The target is a putative transcriptional regulator from Desulfovibrionaceae.

Target sequence: MKDTIKRIVAVQAAEAPYTVAVTWEGGQSIRVDLGSLLGRTPVFAPLREASLFRQVQVGEDGWEIVWPGSEDLAVDAHHLARLAMEQSGEAMPPETFRAWRAAHGLSLTRAAQVLGLSRRTVAYYESGARVIPKVVRLACKGAETELRA

Starting minibinder: HHTRHERKPIVFAAVFLNEISDEYGDGLSEDQLYRRIYEKVKKYMDVGLEFEEWKAFIRKVWQ

Co-folded model of the target and the binder:
Amino acid sequence: MKDTIKRIVAVQAAEAPYTVAVTWEGGQSIRVDLGSLLGRTPVFAPLREASLFRQVQVGEDGWEIVWPGSEDLAVDAHHLARLAMEQSGEAMPPETFRAWRAAHGLSLTRAAQVLGLSRRTVAYYESGARVIPKVVRLACKGAETELRA
Amino acid sequence: HHTRHERKPIVFAAVFLNEISDEYGDGLSEDQLYRRIYEKVKKYMDVGLEFEEWKAFIRKVWQ
């Protein structure tokens, strides 16, 4: 039986800047650095203020963390889990994948061809809908010898 | 940006996209994939849309 969606049961701002300590159902607790997310997401600009950042709370049914002041100030549990995987080296960030594709002048279709993936899968990676597995990160690096111009 | 009401079904759809894609790879048609995701999301919330409307909405998010 596949697992149900894991819910967040606790969150606190950590002492490290822009970092939250997230506890999921089952008791797993992980620190997630949100600095990069804040830097690339203009609507999150208010969260650079430590006094607001510290007010993080678990949202409805534990599916996101939220801050007061706007419904836009929220990060969902799936995104947090993905960031945790990226920061541990288990996953490749979508922005890194987009940068790799752009650096080599590849369309979505050509990137898919180079990596042996469907175009649909590459689109899911770049949108952040699918977690980009470590093997894809290694394939991107490996493909650079074949993409020498 | 999406409103709070739109974010929850999008988030749950993404969770199930990952679960199903990890199991089947590229082995499902787009329609089969979306149908399976739709049925799983419906177990957690009132989607409020029939399948075709829901698929069009989510497809736009992920393109």
């Amino acid at each position: 039986m596949k697992d149900t969606i894991k819910r967040i049961v606790a969150v606190q701002a950590a002492e490290a800047p822009y970092t939250v300590a997230v506890t999921w159902e089952g008791g797993q607790s992980i620190r997630v650095d949100l600095g990069s997310l804040l830097g690339r997401t203009p609507v999150f600009a208010p969260l650079r203020e430590a006094s607001l950042f510290r007010q993080v709370q678990v949202g409805e049914d534990g599916w996101e963390i939220v801050w007061p002041g706007s419904e836009d100030l929220a990060v969902d549990a799936h995104h947090l889990a993905r960031l945790a995987m990226e920061q541990s080296g288990e996953a490749m960030p979508p922005e890194t994948f987009r940068a790799w594709r752009a650096a080599h002048g590849l369309s979505l279709t050509r990137a898919a061809q180079v990596l042996g993936l469907s175009r649909r899968t590459v689109a899911y990676y770049e949108s952040g809908a699918r977690v980009i597995p470590k093997v894809v990160r290694l394939a991107c690096k490996g493909a650079e010898t074949e993409l020498r111009a | 940006h999406h409103t709070r009401h739109e974010r929850k079904p999008i988030v749950f759809a993404a969770v199930f996209l990952n679960e199903i894609s990890d199991e089947y790879g590229d082995g499902l048609s787009e329609d089969q994939l979306y149908r399976r995701i739709y049925e799983k999301v419906k177990k957690y919330m009132d989607v409020g849309l029939e399948f075709e409307e829901w698929k069009a909405f989510i497809r736009k998010v992920w393109q």

All structures here are computed, and each change's effect is inferred from a predicted interface rather than measured.

## Variant 1: Val11Tyr

Val11, on the binder's first helix, packs against target Trp63 and Asp76. The Val11Tyr variant's affinity is estimated to be higher than the starting design's, making it the current lead. Tyrosine keeps those partners and reaches target Ile5, Ala77 and His78, probably covering surface that valine leaves exposed.

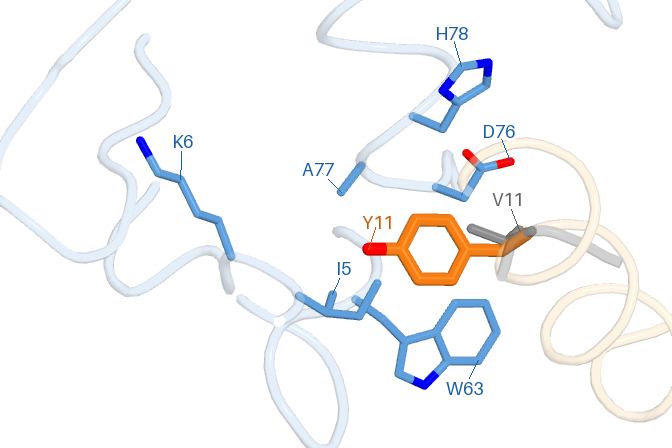
Val11Tyr near target Ile5, Trp63, Asp76 and His78, with the old side chain gray, the new one orange and target residues blue. These views use one predicted model apiece and draw its polar contacts as dashes; a bond that most other predictions lack is treated as absent in the text.

## Variant 2: Asn18Gly + Trp62Tyr

Binder Asn18 hydrogen-bonds to the target backbone at Ala129 and Val131, while Trp62, on the third helix, rests against target Tyr124 and Ala129. Per the model, binding falls below the current lead's. Tyr62 retains that packing, but Gly18 makes no lasting contact. Losing those bonds is the likelier cause, though neither change is tested alone.

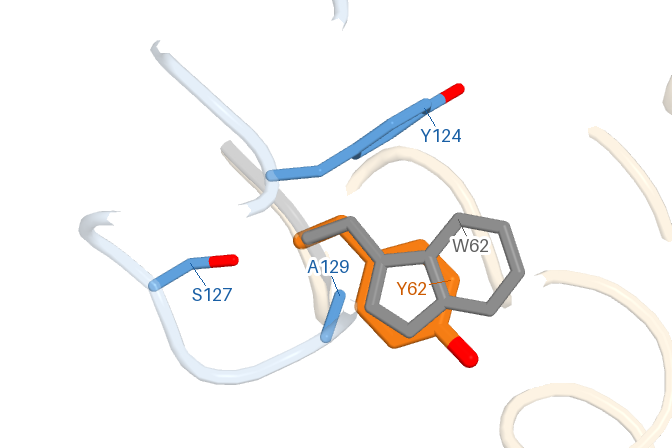
Trp62Tyr beside target Tyr124, Ser127 and Ala129.

## Variant 3: Phe16Tyr

Binder Phe16 leans on target Ile5. With Phe16Tyr, the modelled association seems to deteriorate. The ring still meets Ile5, but binder Val15 loses target His78 and binder Tyr44 loses Ile5. Perhaps the added hydroxyl disturbs the surrounding packing.

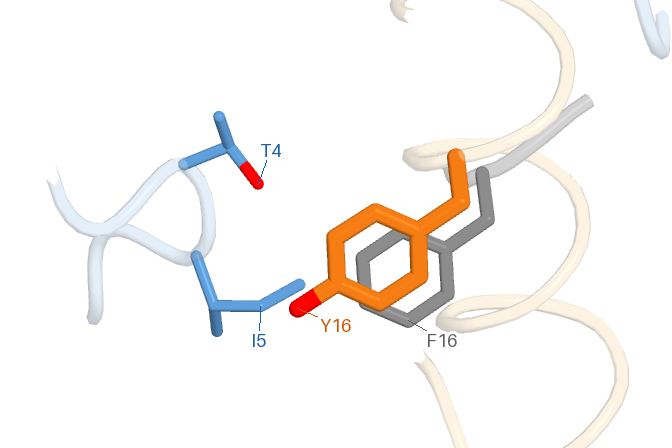
Phe16Tyr beside target Thr4 and Ile5.

## Variant 4: Asp22Glu

Binder Asp22 only grazes target Arg130. After Asp22Glu, predicted affinity is about level with the current lead's, and the change is not kept. The longer acid finds no stable partner, suggesting that this position contributes little here.

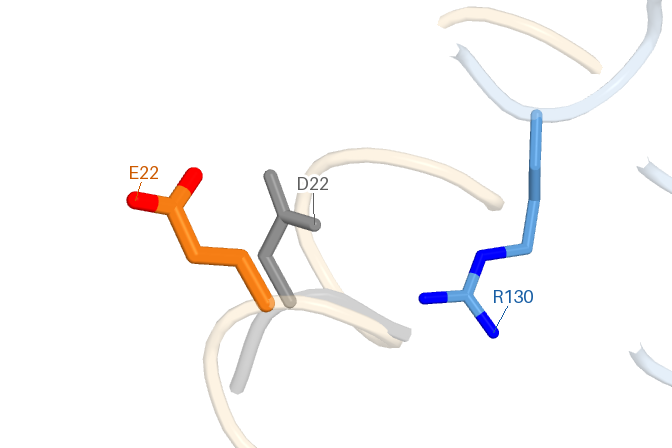
Asp22Glu near target Arg130.

## Variant 5: Tyr44Met

Tyr44, on the binder's second helix, packs against target Ile5 and hydrogen-bonds to the target's Asp3 backbone. The variant's estimated affinity is close to that of the current lead, which stays. Methionine preserves the packing without the hydrogen bond, so that bond looks dispensable.

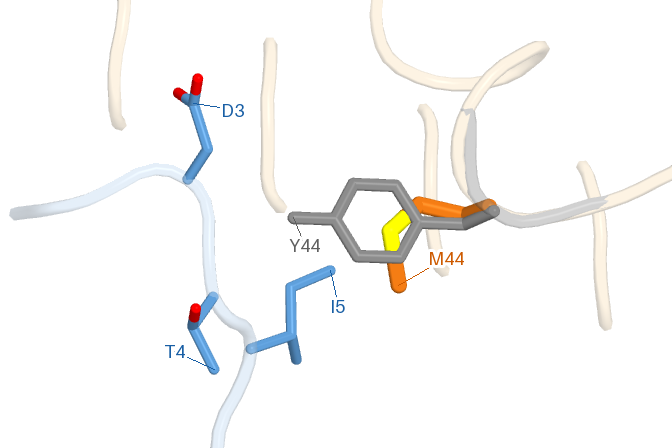
Tyr44Met beside target Asp3, Thr4 and Ile5.

## Variant 6: Arg7Lys + Lys8Arg + Tyr11His + Val15Phe

Binder Arg7 and Lys8 lie against target Trp63, forming salt bridges with target Glu64 and Asp61 respectively. Tyr11 spans the target from Trp63 to His78, and Val15 touches Ile5 and His78. Per the model, binding drops sharply. Lys7 disengages, Arg8 switches to Glu64, His11 holds only Asp76 and Phe15 only Ile5. Preserving charge apparently does not preserve geometry, but no single change can be blamed.

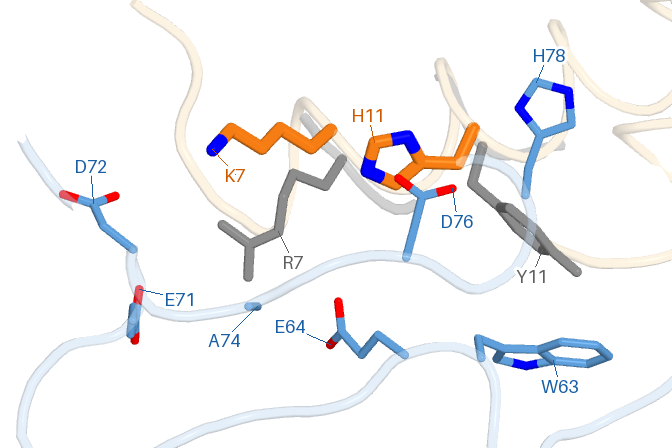
Tyr11His and Arg7Lys near target Trp63, Glu64, Glu71 and Asp76.

## Variant 7: Lys8Ser

Binder Lys8 pairs with target Asp61 and lies along target Trp63. With serine, the predicted association deteriorates severely. Ser8 loses the salt bridge and scarcely reaches Trp63, and binder Arg4, Arg7 and Tyr11 also shed contacts. Lysine's long stem and charged tip probably anchor this end of the helix.

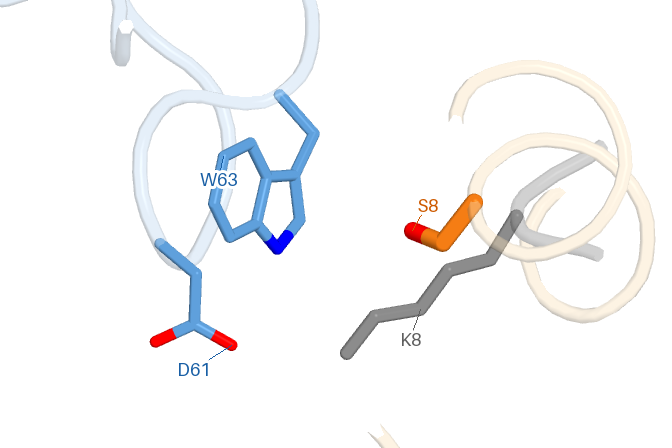
Lys8Ser beside target Asp61 and Trp63.

## Variant 8: Ala14Lys + Tyr44Arg

Binder Ala14 touches target His78, and Tyr44 contacts target Ile5 and the Asp3 backbone. After these changes, the binder is expected to gain affinity, and this becomes the current lead. Lys14 forms a salt bridge with target Asp76 and packs against His78 and Ala129, while Arg44 keeps Ile5. The new charge pair is a plausible explanation, although the changes are not separated.

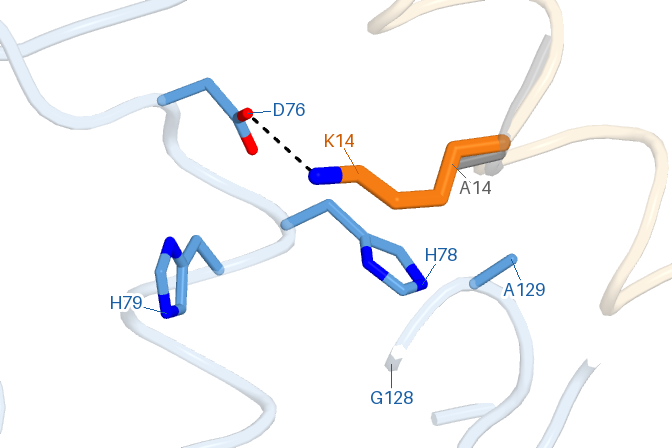
Ala14Lys near target Asp76, His78 and Ala129.

## Variant 9: Lys8Leu + Asp26Thr

Binder Lys8 contacts target Asp61 and Trp63, while Asp26, in a binder loop, hydrogen-bonds to target Ser118 and Thr121. Affinity is estimated to be far below the current lead's. Leu8 still covers Trp63 but cannot pair with Asp61, and Thr26 loses its hold on the target. Either loss of polar anchoring could be responsible.

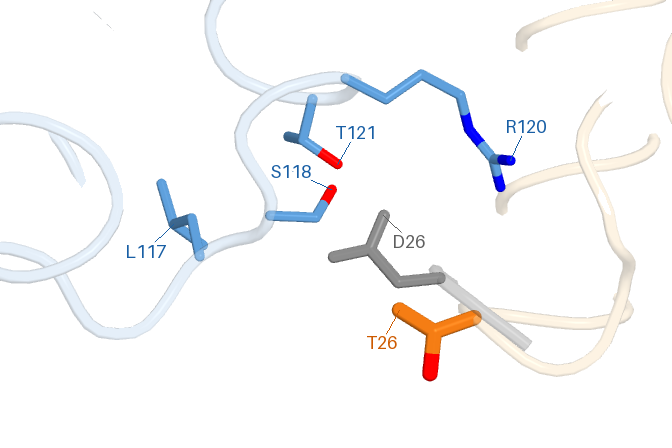
Asp26Thr near target Ser118, Arg120 and Thr121.

## Variant 10: Arg4Val + Lys14Arg + Leu17Tyr + Leu28Ile

Binder Arg4 brushes target Trp63, Glu64 and Glu71, and Lys14 pairs with target Asp76. Leu17 packs against target Tyr124, Ala129 and Arg130, and Leu28's backbone bonds to target Arg120. Per the model, binding falls steeply. No reliable placement of the binder emerges, so contacts cannot explain the result.

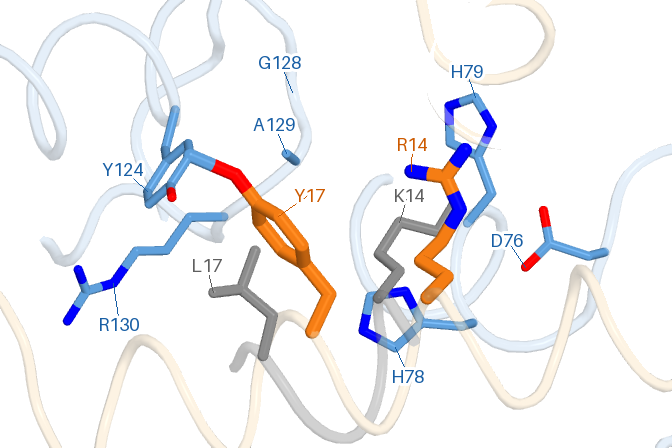
Lys14Arg and Leu17Tyr near target Asp76, His78, Tyr124 and Arg130.

## Variant 11: Arg4Phe + Leu33Val

Binder Arg4 sits loosely by target Glu64 and Glu71, and Leu33, on the second helix, packs against target Arg120 and Tyr124. The modelled association seems much weaker than the current lead's. Both replacements only skim the target. Phenylalanine may suit the acidic patch poorly, and valine may be too short to pack.

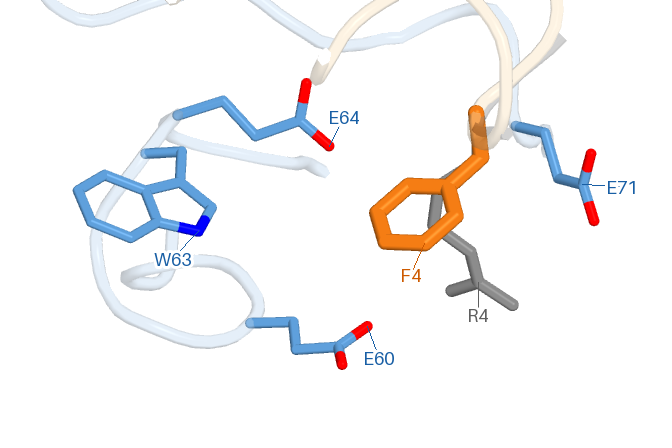
Arg4Phe near target Glu60, Trp63, Glu64 and Glu71.

## Variant 12: Arg4Pro + Tyr11Lys + Leu17Phe + Leu33Phe

Binder Arg4 lies near target Glu64, Tyr11 covers target Trp63 and His78, and both leucines meet target Tyr124. A large loss of affinity is predicted. The binder's position becomes too uncertain to read contacts from. Proline could disturb the helix and the phenylalanines could crowd Tyr124, but that is conjecture.

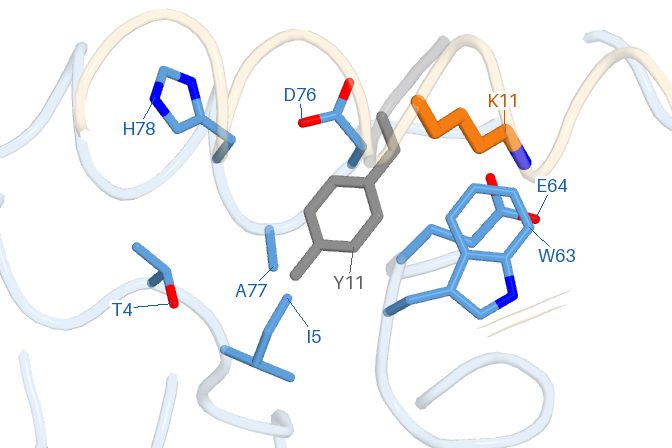
Tyr11Lys, overlaid on the current lead's pose, near target Trp63, Asp76 and His78.

## Variant 13: Tyr11Arg

Binder Tyr11 packs against target Trp63, Asp76, Ala77 and His78. The variant's affinity is estimated to be far lower than the current lead's. Arginine loses Ala77 and His78 and forms no salt bridge with Asp76. Together with the valine, histidine and lysine results, this suggests that the site prefers a large, neutral ring.

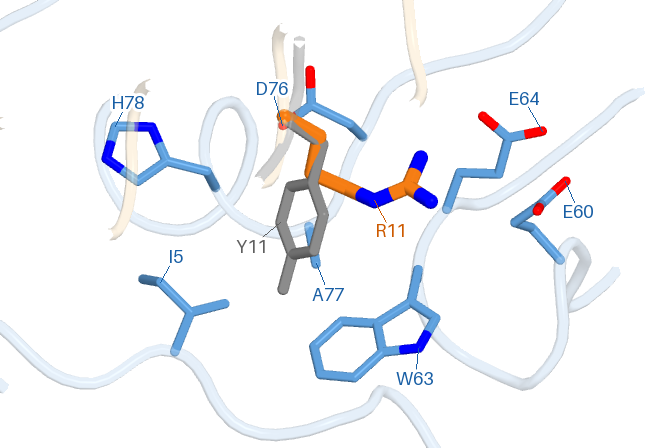
Tyr11Arg near target Trp63, Asp76, Ala77 and His78.

## Variant 14: Ala13Ser + Val15Tyr + Asn18Asp + Glu30Asp

Binder Ala13 has no regular target partner, Val15 touches target Ile5 and His78, and Glu30 touches target Arg120. Asn18 hydrogen-bonds to target His78 and the Ala129 and Val131 backbone. Per the model, binding declines greatly. Without a dependable pose, the cause remains unclear.

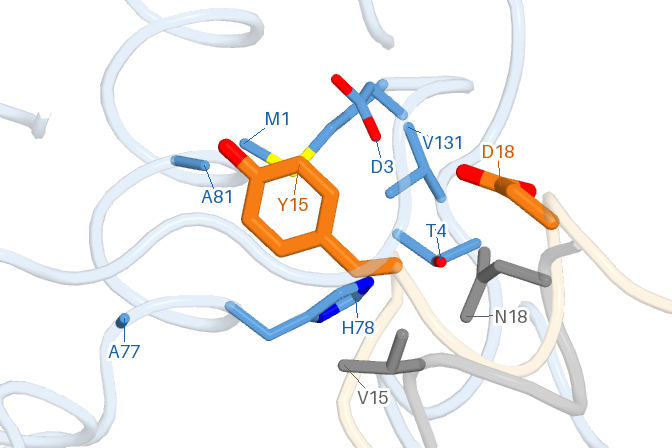
Asn18Asp and Val15Tyr, overlaid on the current lead's pose, near target Thr4, His78 and Val131.

## Variant 15: Phe12Tyr + Asn18Glu + Glu19Gln + Trp62Phe

Binder Phe12 touches target Ile5, Glu19 touches Thr4, and Trp62 touches Tyr124 and Ala129. Asn18 bonds to target His78 and the backbone around Arg130. The predicted association improves, and this becomes the current lead.

Glu18 adds a salt bridge to target Arg130 while still bonding to His78 and the Val131 backbone. Gln19 bonds to the target's Thr4 backbone, both new rings retain their packing, and Phe62's backbone bonds to target Ser127. Glutamate's reach and charge probably help, but credit belongs to the set.

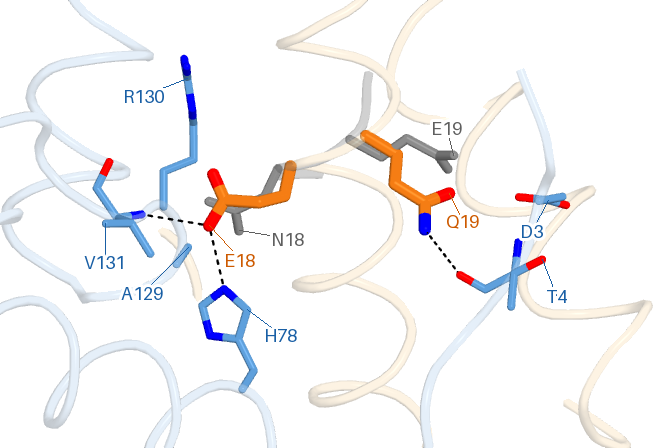
Asn18Glu and Glu19Gln near target Thr4, His78, Arg130 and Val131.

## Variant 16: Arg4Tyr + Ser21Asp

In the current lead, binder Arg4 forms salt bridges with target Glu60 and Glu64, and Ser21 touches target Arg130. After these changes, a loss of affinity is expected. Tyr4 trades its salt bridges for packing and a hydrogen bond to Glu60. Asp21 and binder Asp22 pair with Arg130, while Glu18 loses its salt bridge and hydrogen bonds. The acids may be competing for the same arginine.

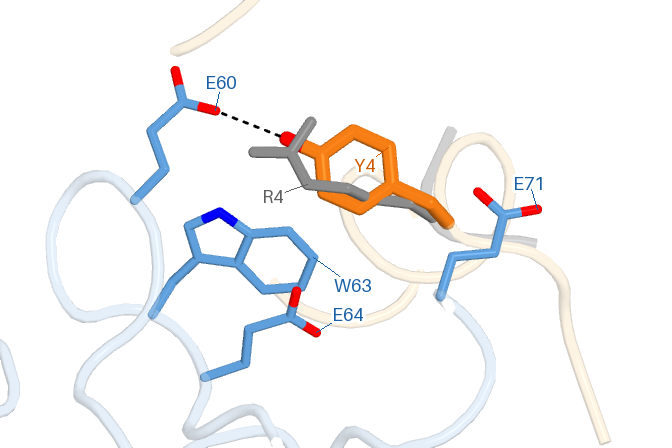
Arg4Tyr near target Glu60, Trp63, Glu64 and Glu71.

## What the predictions favor

The best design overall is variant 15, predicted to bind far better than the start, with a confidently modelled interface. It carries Val11Tyr + Phe12Tyr + Ala14Lys + Asn18Glu + Glu19Gln + Tyr44Arg + Trp62Phe.

Final sequence: HHTRHERKPIYYAKVFLEQISDEYGDGLSEDQLYRRIYEKVKKRMDVGLEFEEWKAFIRKVFQ

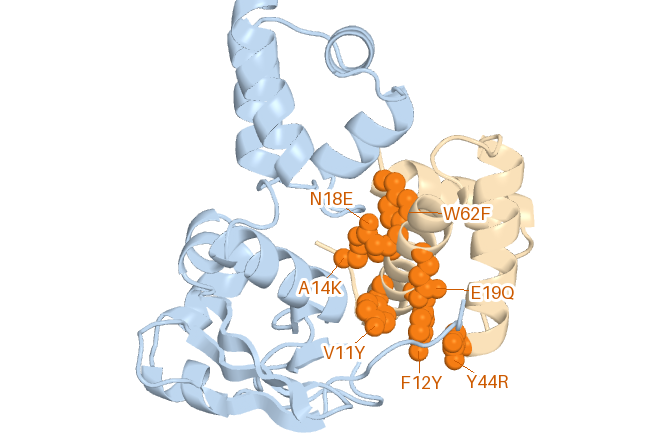
The final complex, with the target pale blue, the binder pale orange and side chains that differ from the start as orange spheres.

The predictions favor a first helix that matches the target's charges. Binder Arg4, Arg7 and Lys8 face target Glu60, Asp61 and Glu64, Lys14 pairs with target Asp76, and Glu18 with target Arg130. Binder Tyr11 supplies a broad ring between target Trp63 and His78. Single changes support Lys8 and Tyr11 most directly.

Elsewhere, they favor nonpolar packing on target Ile5, including binder Phe16, and around target Tyr124, from binder Leu17, Leu33 and Phe62. Binder Asp26 provides hydrogen bonds to target Ser118 and Thr121, while positions 22 and 44 appear more tolerant.

They argue against shortening Lys8, placing positive charge at position 11 or adding a hydroxyl to Phe16. More tentatively, because these changes came in combinations, they disfavor removing Arg4's charge or crowding more acids around target Arg130.